Substitutions in a minibinder against osmotically inducible protein C

How does a small protein hold on to a surface where charged and oily side chains sit next to each other? Whatever water it displaces has to be paid for with new interactions. That is the problem at this helical site on our target, osmotically inducible protein C from the Bacteroidota/Chlorobiota group. Every structure and binding effect described here is computed rather than measured.

The target's sequence: MASAQGKKVVHIHHGTQNYKTVMTAGRHELLADEPLDQAGMDTGPDPYDYLLMSLGACTAITLKMYADRKKWPVEDIYVEMTHEKAIPSERSDESEASRESGVSGASTQKIDRIEKEILIKGDLDESQLDRMLQISHKCPVNKTLQGTSIEMKASIRKL

The starting binder, 80 residues long: QSVADYFKTFDAATTRSRLMDLLQGLSKKEKREMIEEVREYIREGAASGGSKLSEAEVRDILDDLPFLFEREYGEEDSSQ

Backbone model:
Amino acid sequence: MASAQGKKVVHIHHGTQNYKTVMTAGRHELLADEPLDQAGMDTGPDPYDYLLMSLGACTAITLKMYADRKKWPVEDIYVEMTHEKAIPSERSDESEASRESGVSGASTQKIDRIEKEILIKGDLDESQLDRMLQISHKCPVNKTLQGTSIEMKASIRKL
Amino acid sequence: QSVADYFKTFDAATTRSRLMDLLQGLSKKEKREMIEEVREYIREGAASGGSKLSEAEVRDILDDLPFLFEREYGEEDSSQ
């Protein structure tokens, strides 16, 4: 059972082989790496793959838990996640207003756009699918990443 | 501010979505308090003439609210 301490810990070890990286979460072991064209060995997904997979997994699990709670006949859930750097439509329309503020870097600044495509196999009607879509935005990982209150701290020392 | 205000103002789909968003921003204690407000609303029999939502719609929303509660990390103190 999960503890109420609220601190989740994972462990990351990169040895001498660029860029094979062993990652553990509890008793689970995974590999990360970089693709060959980034001088890695392609022994596992890259870090951005893991970001998208964490969101996609959170989405699918959340939807399955919800469907189970509602006793809705969901057979399979498929989620495709994409990420791109994009210029927001607001910025493309409002570039002149941004120039008036005197911040030229802001007028060309891209955002990170993440999209989900969700396919549900099961005997569900349109109102049930609409409800599933609403729920898909409520997964805990989605809430954390969409929030503006992330504090990032780091420390370093030699062994 | 109150849950009753939401039930008087918006349709069921909008109320569900807005309460779920609000719930995600609350502490665990505040989540319990909000869910209890919805239960009280039902127990008091939603005021005739003032609510946009039927009792059935309010109960359906109530069924959904604890789901987010159960989904958060560290759910050790959520009520059964």
């Amino acid at each position: 059972m999960a503890s109420a301490q609220g601190k989740k810990v994972v462990h990351i070890h990169h040895g001498t082989q660029n860029y094979k990286t062993v990652m553990t979460a509890g008793r689970h072991e995974l590999l990360a790496d970089e693709p060959l064209d980034q001088a890695g060995m392609d022994t596992g997904p890259d870090p951005y793959d893991y970001l998208l997979m964490s969101l996609g997994a959170c989405t699918a699990i959340t939807l399955k838990m919800y469907a189970d709670r509602k006793k809705w006949p969901v057979e399979d859930i498929y989620v495709e996640m994409t990420h791109e750097k994009a210029i927001p439509s607001e910025r493309s329309d409002e570039s002149e207003a941004s120039r008036e503020s005197g911040v030229s870097g802001a007028s060309t600044q891209k955002i990170d756009r993440i999209e989900k495509e969700i396919l549900i196999k099961g005997d569900l009607d349109e109102s049930q699918l609409d409800r599933m879509l609403q729920i898909s935005h409520k997964c805990p990982v989605n809430k954390t990443l969409q929030g503006t209150s992330i504090e990032m701290k780091a420390s370093i020392r030699k062994l | 501010q109150s849950v009753a205000d939401y039930f008087k103002t918006f349709d069921a789909a909008t109320t569900r979505s807005r309460l779920m968003d609000l719930l995600q921003g609350l502490s665990k204690k505040e989540k319990r308090e909000m869910i209890e407000e919805v239960r009280e609303y039902i127990r008091e029999g939603a005021a005739s003439g003032g609510s946009k939502l039927s009792e059935a719609e309010v109960r359906d929303i109530l069924d959904d609210l604890p789901f987010l509660f159960e989904r958060e990390y560290g759910e050790e103190d959520s009520s059964q």

We build each variant on the best design so far, the template, and compare it with that template.

1. R16K renders the binder less potent in the prediction. The substitution keeps a positive charge in the binder's second helix, but neither design can be placed reliably on the target, so contacts offer no explanation.

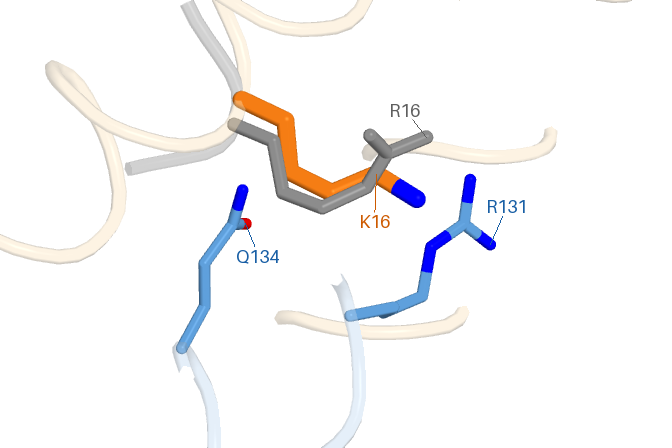
R16K near target R131 and Q134, with the old side chain gray, the new one orange and target residues blue. Throughout, dashed lines are the polar contacts of just the one model drawn; a bond that most other predictions lack is treated as absent in the text.

2. Predicted binding after A13G is weaker. Glycine may loosen the second helix, although we still have no dependable view of the interface. The starting design remains the template.

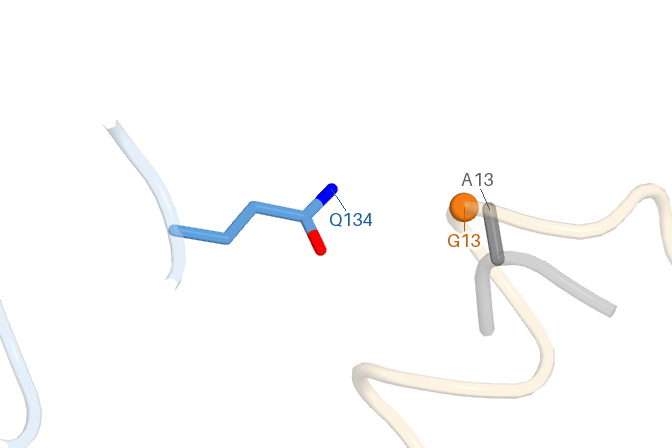
A13G, shown with target Q134.

3. The Q24D variant is a keeper, predicted to bind better. The binder now takes a defined position, with D24 in its second helix resting against target K138 and forming salt bridges to both K138 and K143. A short polar side chain seems to suit this spot beside the lysines.

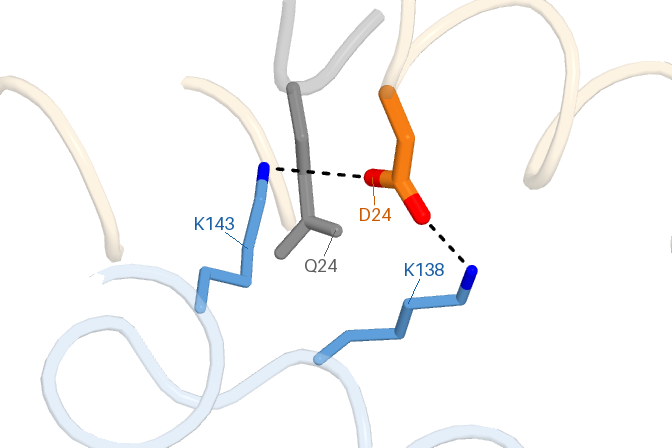
Q24D beside target K138 and K143.

4. Once L23F and V58I are introduced, the modelled interaction strengthens, and both join the template. These positions lie in the binder's second and fourth helices, and neither touches the target consistently, before or after. The larger side chains may improve the binder's own packing, but this pair cannot tell us which matters.

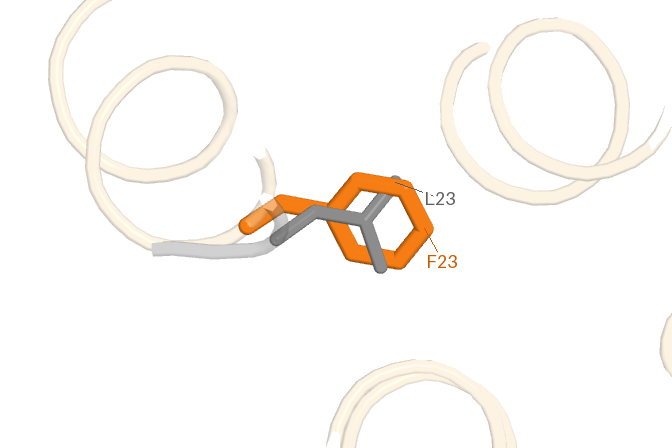
L23F, with no target residue close enough to draw.

5. In the R71D variant, the predicted interaction is greatly weakened. From the binder's fourth helix, R71 hydrogen-bonds to target T62 and lies against T62, M65 and P140. With aspartate, the binder loses its defined placement, probably because so short a side chain cannot supply arginine's reach and packing surface.

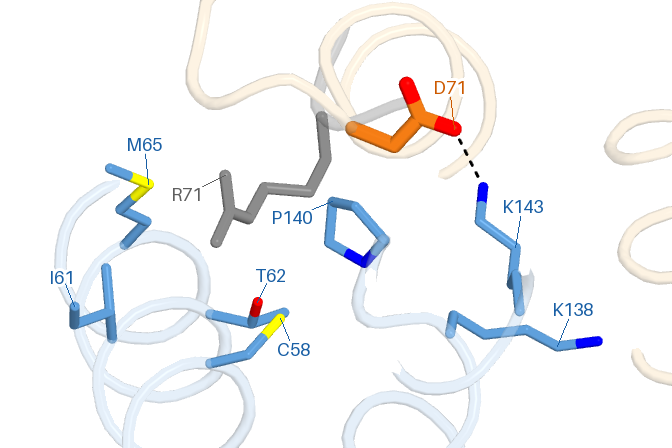
R71D among target residues including T62, M65 and P140.

6. M20F with D24L renders the binder less potent, as modelled. Binder position 20 shifts from target I135 to K138. L24 keeps a backbone hydrogen bond to target K143 but cannot form the salt bridge, and binder D63 stops packing against target R69. Either substitution could be responsible, and we keep neither.

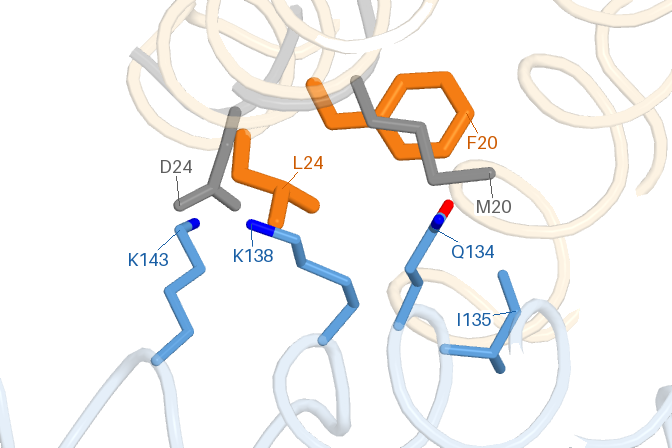
M20F and D24L with target Q134, I135, K138 and K143.

7. Binding after F67L and Y73T is predicted to be far weaker, with no reliable placement. Both sit in the binder's fourth helix, where F67 nestles among target T62, M65, Y66, R69 and I135, and Y73 makes a backbone hydrogen bond to target Q5. Losing the broad ring at 67 is a plausible cause, though it is not isolated.

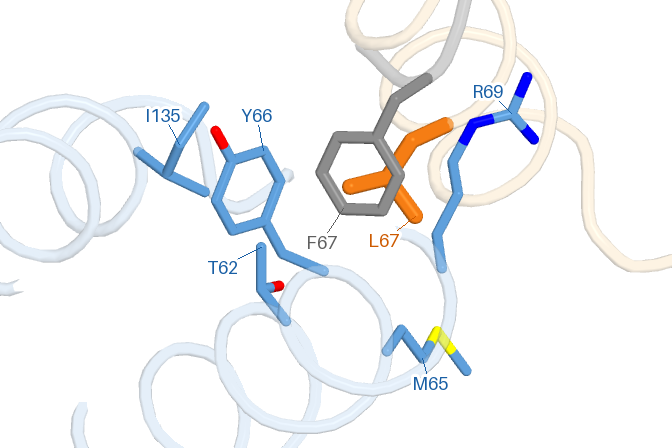
F67L with target T62, M65, Y66, R69 and I135.

8. The R16L and M20E variant is one to drop, predicted to bind far worse. In the template, R16 leans on target R131 despite their like charges, and M20 rests on target I135. The variant has no settled position, so we cannot trace which change does the damage.

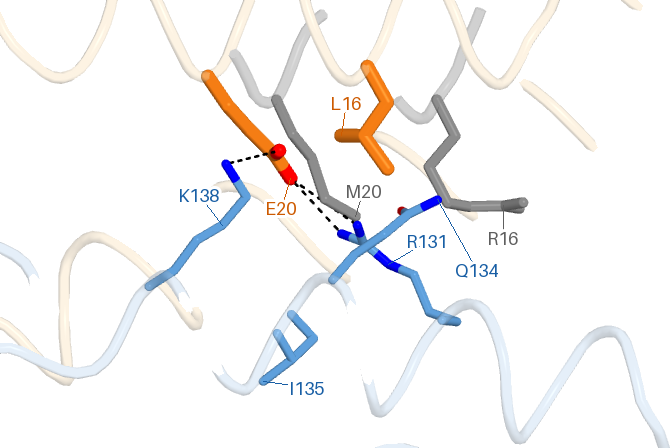
R16L and M20E with target R131, Q134, I135 and K138.

9. Once R16P is introduced, the computed interaction weakens. Proline still touches target R131, but binder D63 loses its packing and salt bridge with target R69. Proline lacks a backbone hydrogen-bond donor and may distort the second helix, shifting distant contacts.

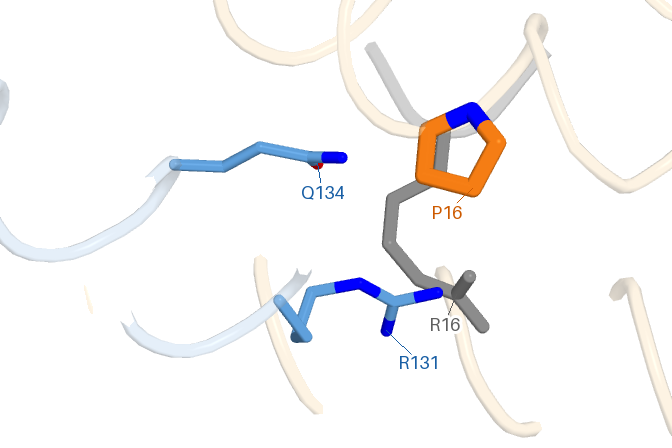
R16P near target R131 and Q134.

10. In the P66A variant, the predicted interaction is strengthened, giving us a new template. Either residue only grazes target R69, but binder M20 gains contact with target Q134. Alanine favors helices, so the benefit probably comes from a more regular fourth helix.

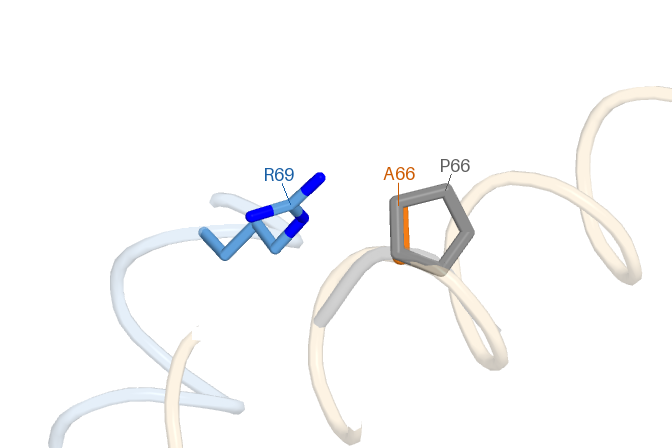
P66A beside target R69.

11. I58V renders the binder neither more nor less potent in the prediction, so I58 stays. Neither side chain makes a lasting contact with the target. Since undoing V58I changes so little, L23F probably accounts for that pair's earlier gain.

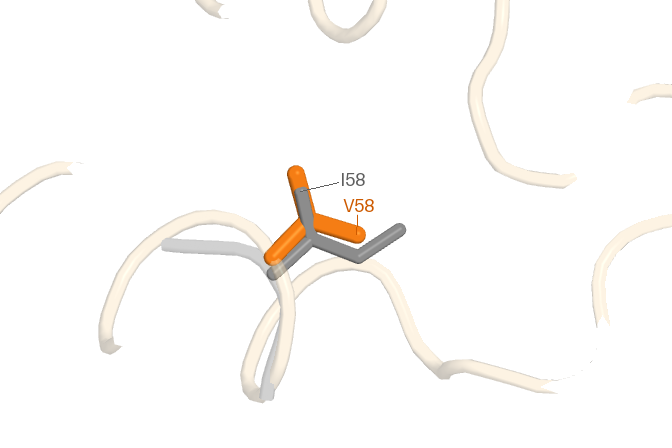
I58V, with no target residue near enough to show.

12. Predicted binding after F67I and R71L is much weaker. Binder I67 touches target Y66, R69 and K70 but gives up T62, M65 and I135. Binder L71 still meets target T62 and M65, without the hydrogen bond or the P140 contact. The binder's M20, D63 and L68 also lose packing. Apparently, being hydrophobic is not enough for this pair of positions.

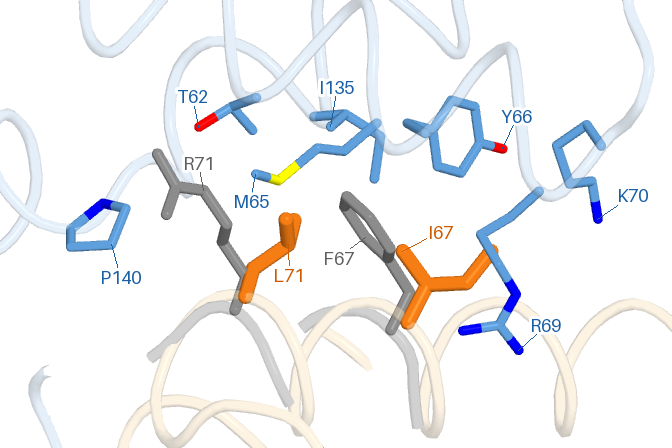
F67I and R71L with target T62, M65, Y66, R69, K70, I135 and P140.

13. The M20I variant brings no real gain or loss in predicted binding. Isoleucine lies against target Q134 and K138, just as methionine now does, although binder F67 loses touch with target I135. Either nonpolar chain seems adequate, and the template keeps M20.

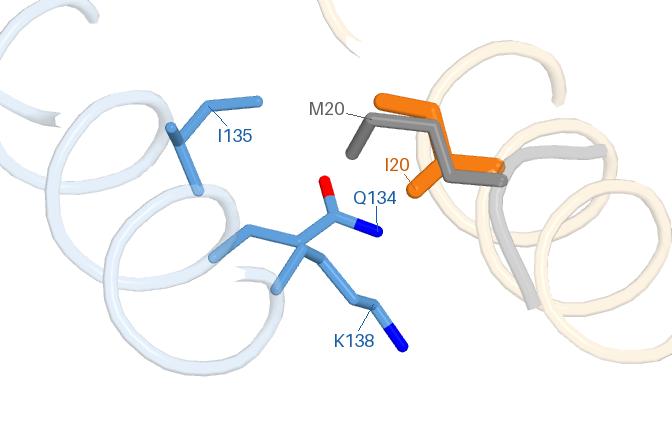
M20I near target Q134, I135 and K138.

14. Once D64A is introduced, the modelled interaction weakens sharply, and the binder's placement becomes uncertain. In the fourth helix, D64 packs against and hydrogen-bonds to target Y66 while forming salt bridges with target K70 and R131. Alanine can make none of those polar links, which suggests that this carboxylate is an anchor.

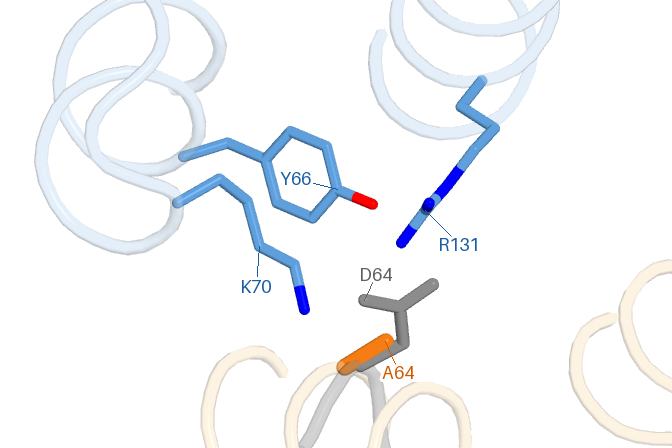
D64A laid onto the earlier design's pose, with target Y66, K70 and R131.

15. In the D11E and R16P variant, the predicted interaction is weakened. Binder position 11 lies in a loop and makes no persistent target contact with either acid, while position 16 loses its contact with target R131. Proline is the likelier cause, since it is also unfavorable alone.

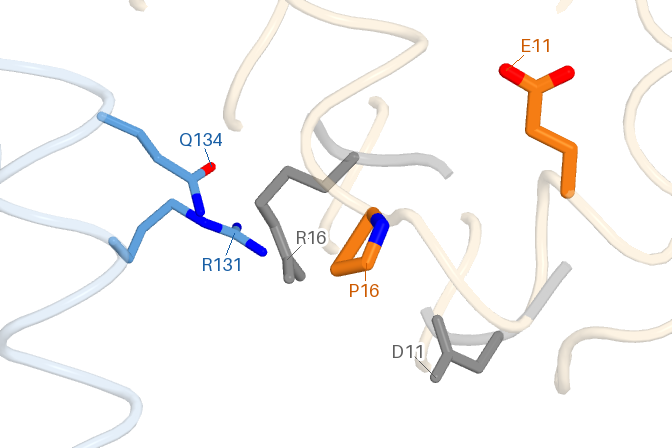
D11E and R16P, shown with target R131 and Q134.

16. F67L with E72M renders the binder far less potent, as computed. Binder L67 no longer reaches target T62 or I135. Further along that helix, M72 touches target P140 and K143 but forfeits glutamate's salt bridge to K143. Binder D24 also lets go of that lysine, while binder D60 gains a backbone hydrogen bond to target K70. Lost ring packing and lost charge pairing may both contribute.

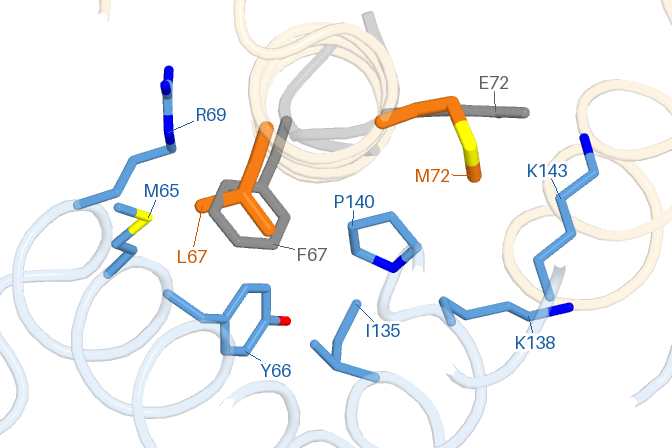
F67L and E72M with target residues including M65, Y66, R69, P140 and K143.

17. Binding after D24S is predicted to be about the same, and D24 stays. Serine trades the salt bridges to target K138 and K143 for a backbone hydrogen bond to K143. A negative charge therefore appears optional here, with a small polar residue serving about as well.

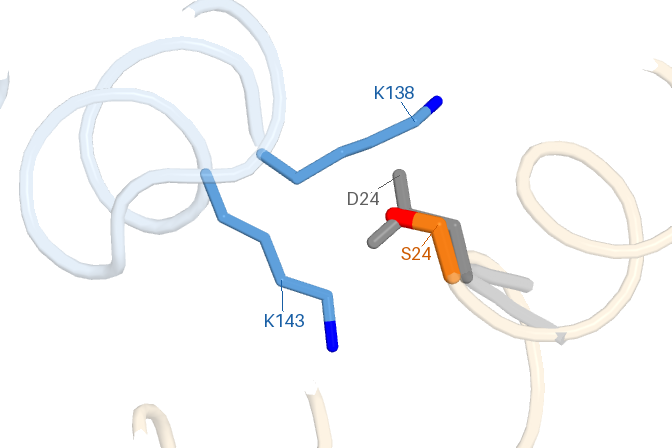
D24S beside target K138 and K143.

18. The R16E and D63Y variant is dropped, with worse predicted binding. Binder E16 turns a like-charge encounter with target R131 into a salt bridge. In the fourth helix, however, Y63 only brushes target R69, losing aspartate's bridges to R69 and K70. Binder D60 also loses its bridge to target R131, and binder F67 its contact with target I135. These losses seem to outweigh the new pairing.

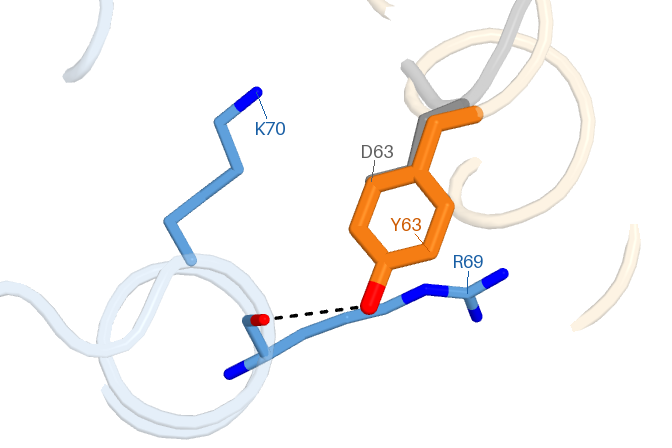
D63Y beside target R69 and K70.

19. Once M20E and D60Q are introduced, the predicted interaction weakens. Binder E20 pairs with target R131, abandoning methionine's packing against Q134 and K138. In the fourth helix, Q60 merely skims target K70, whereas aspartate bridges K70 and R131. Binder F67 and L68 both lose target I135. Moving the acid may disturb the nonpolar fit, though neither substitution is tested alone.

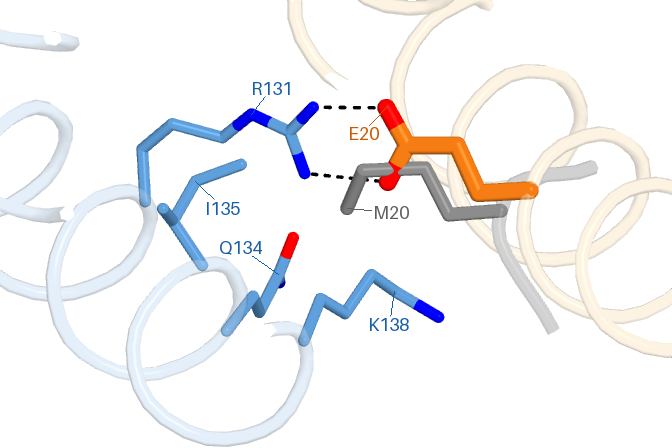
M20E near target R131, Q134, I135 and K138.

The best design is thus variant 10, which carries L23F, Q24D, V58I and P66A and is predicted to bind far better than the start.

Its sequence: QSVADYFKTFDAATTRSRLMDLFDGLSKKEKREMIEEVREYIREGAASGGSKLSEAEIRDILDDLAFLFEREYGEEDSSQ

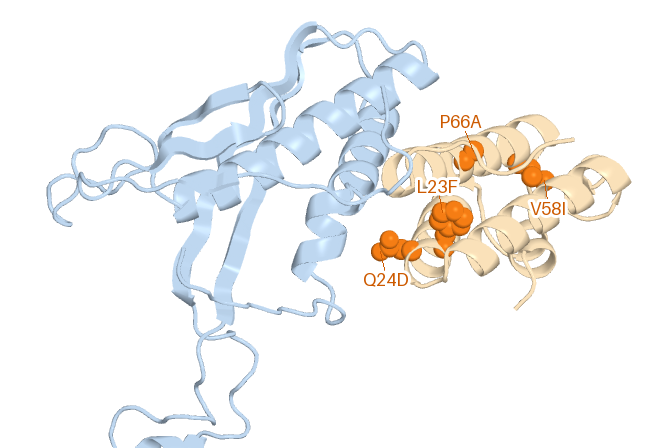
The final complex, with the target pale blue, the binder pale orange and side chains that differ from the start as orange spheres.

So what does this target want? The predictions favor an interface carried by the binder's fourth helix: an aromatic ring at 67 spanning target T62, M65, Y66, R69 and I135, a long hydrogen-bonding arginine at 71 reaching target T62 and P140, and an aspartate at 64 linking target Y66, K70 and R131. Binder L68 adds nonpolar packing, while acids at 60, 63, 70 and 72 meet the target's surrounding lysines and arginines. Of these positions, only 64 and 71 are tested singly.

On the binder's second helix, the predictions favor arginine at 16, methionine or isoleucine at 20, probably phenylalanine at 23, and a short polar residue at 24. They disfavor proline at 16 or 66, glycine at 13, and variants that give up F67, R71 or D64. Nor do they reward acids everywhere: even against this positively charged site, every variant placing one at 16, 20 or 71 is predicted to bind worse.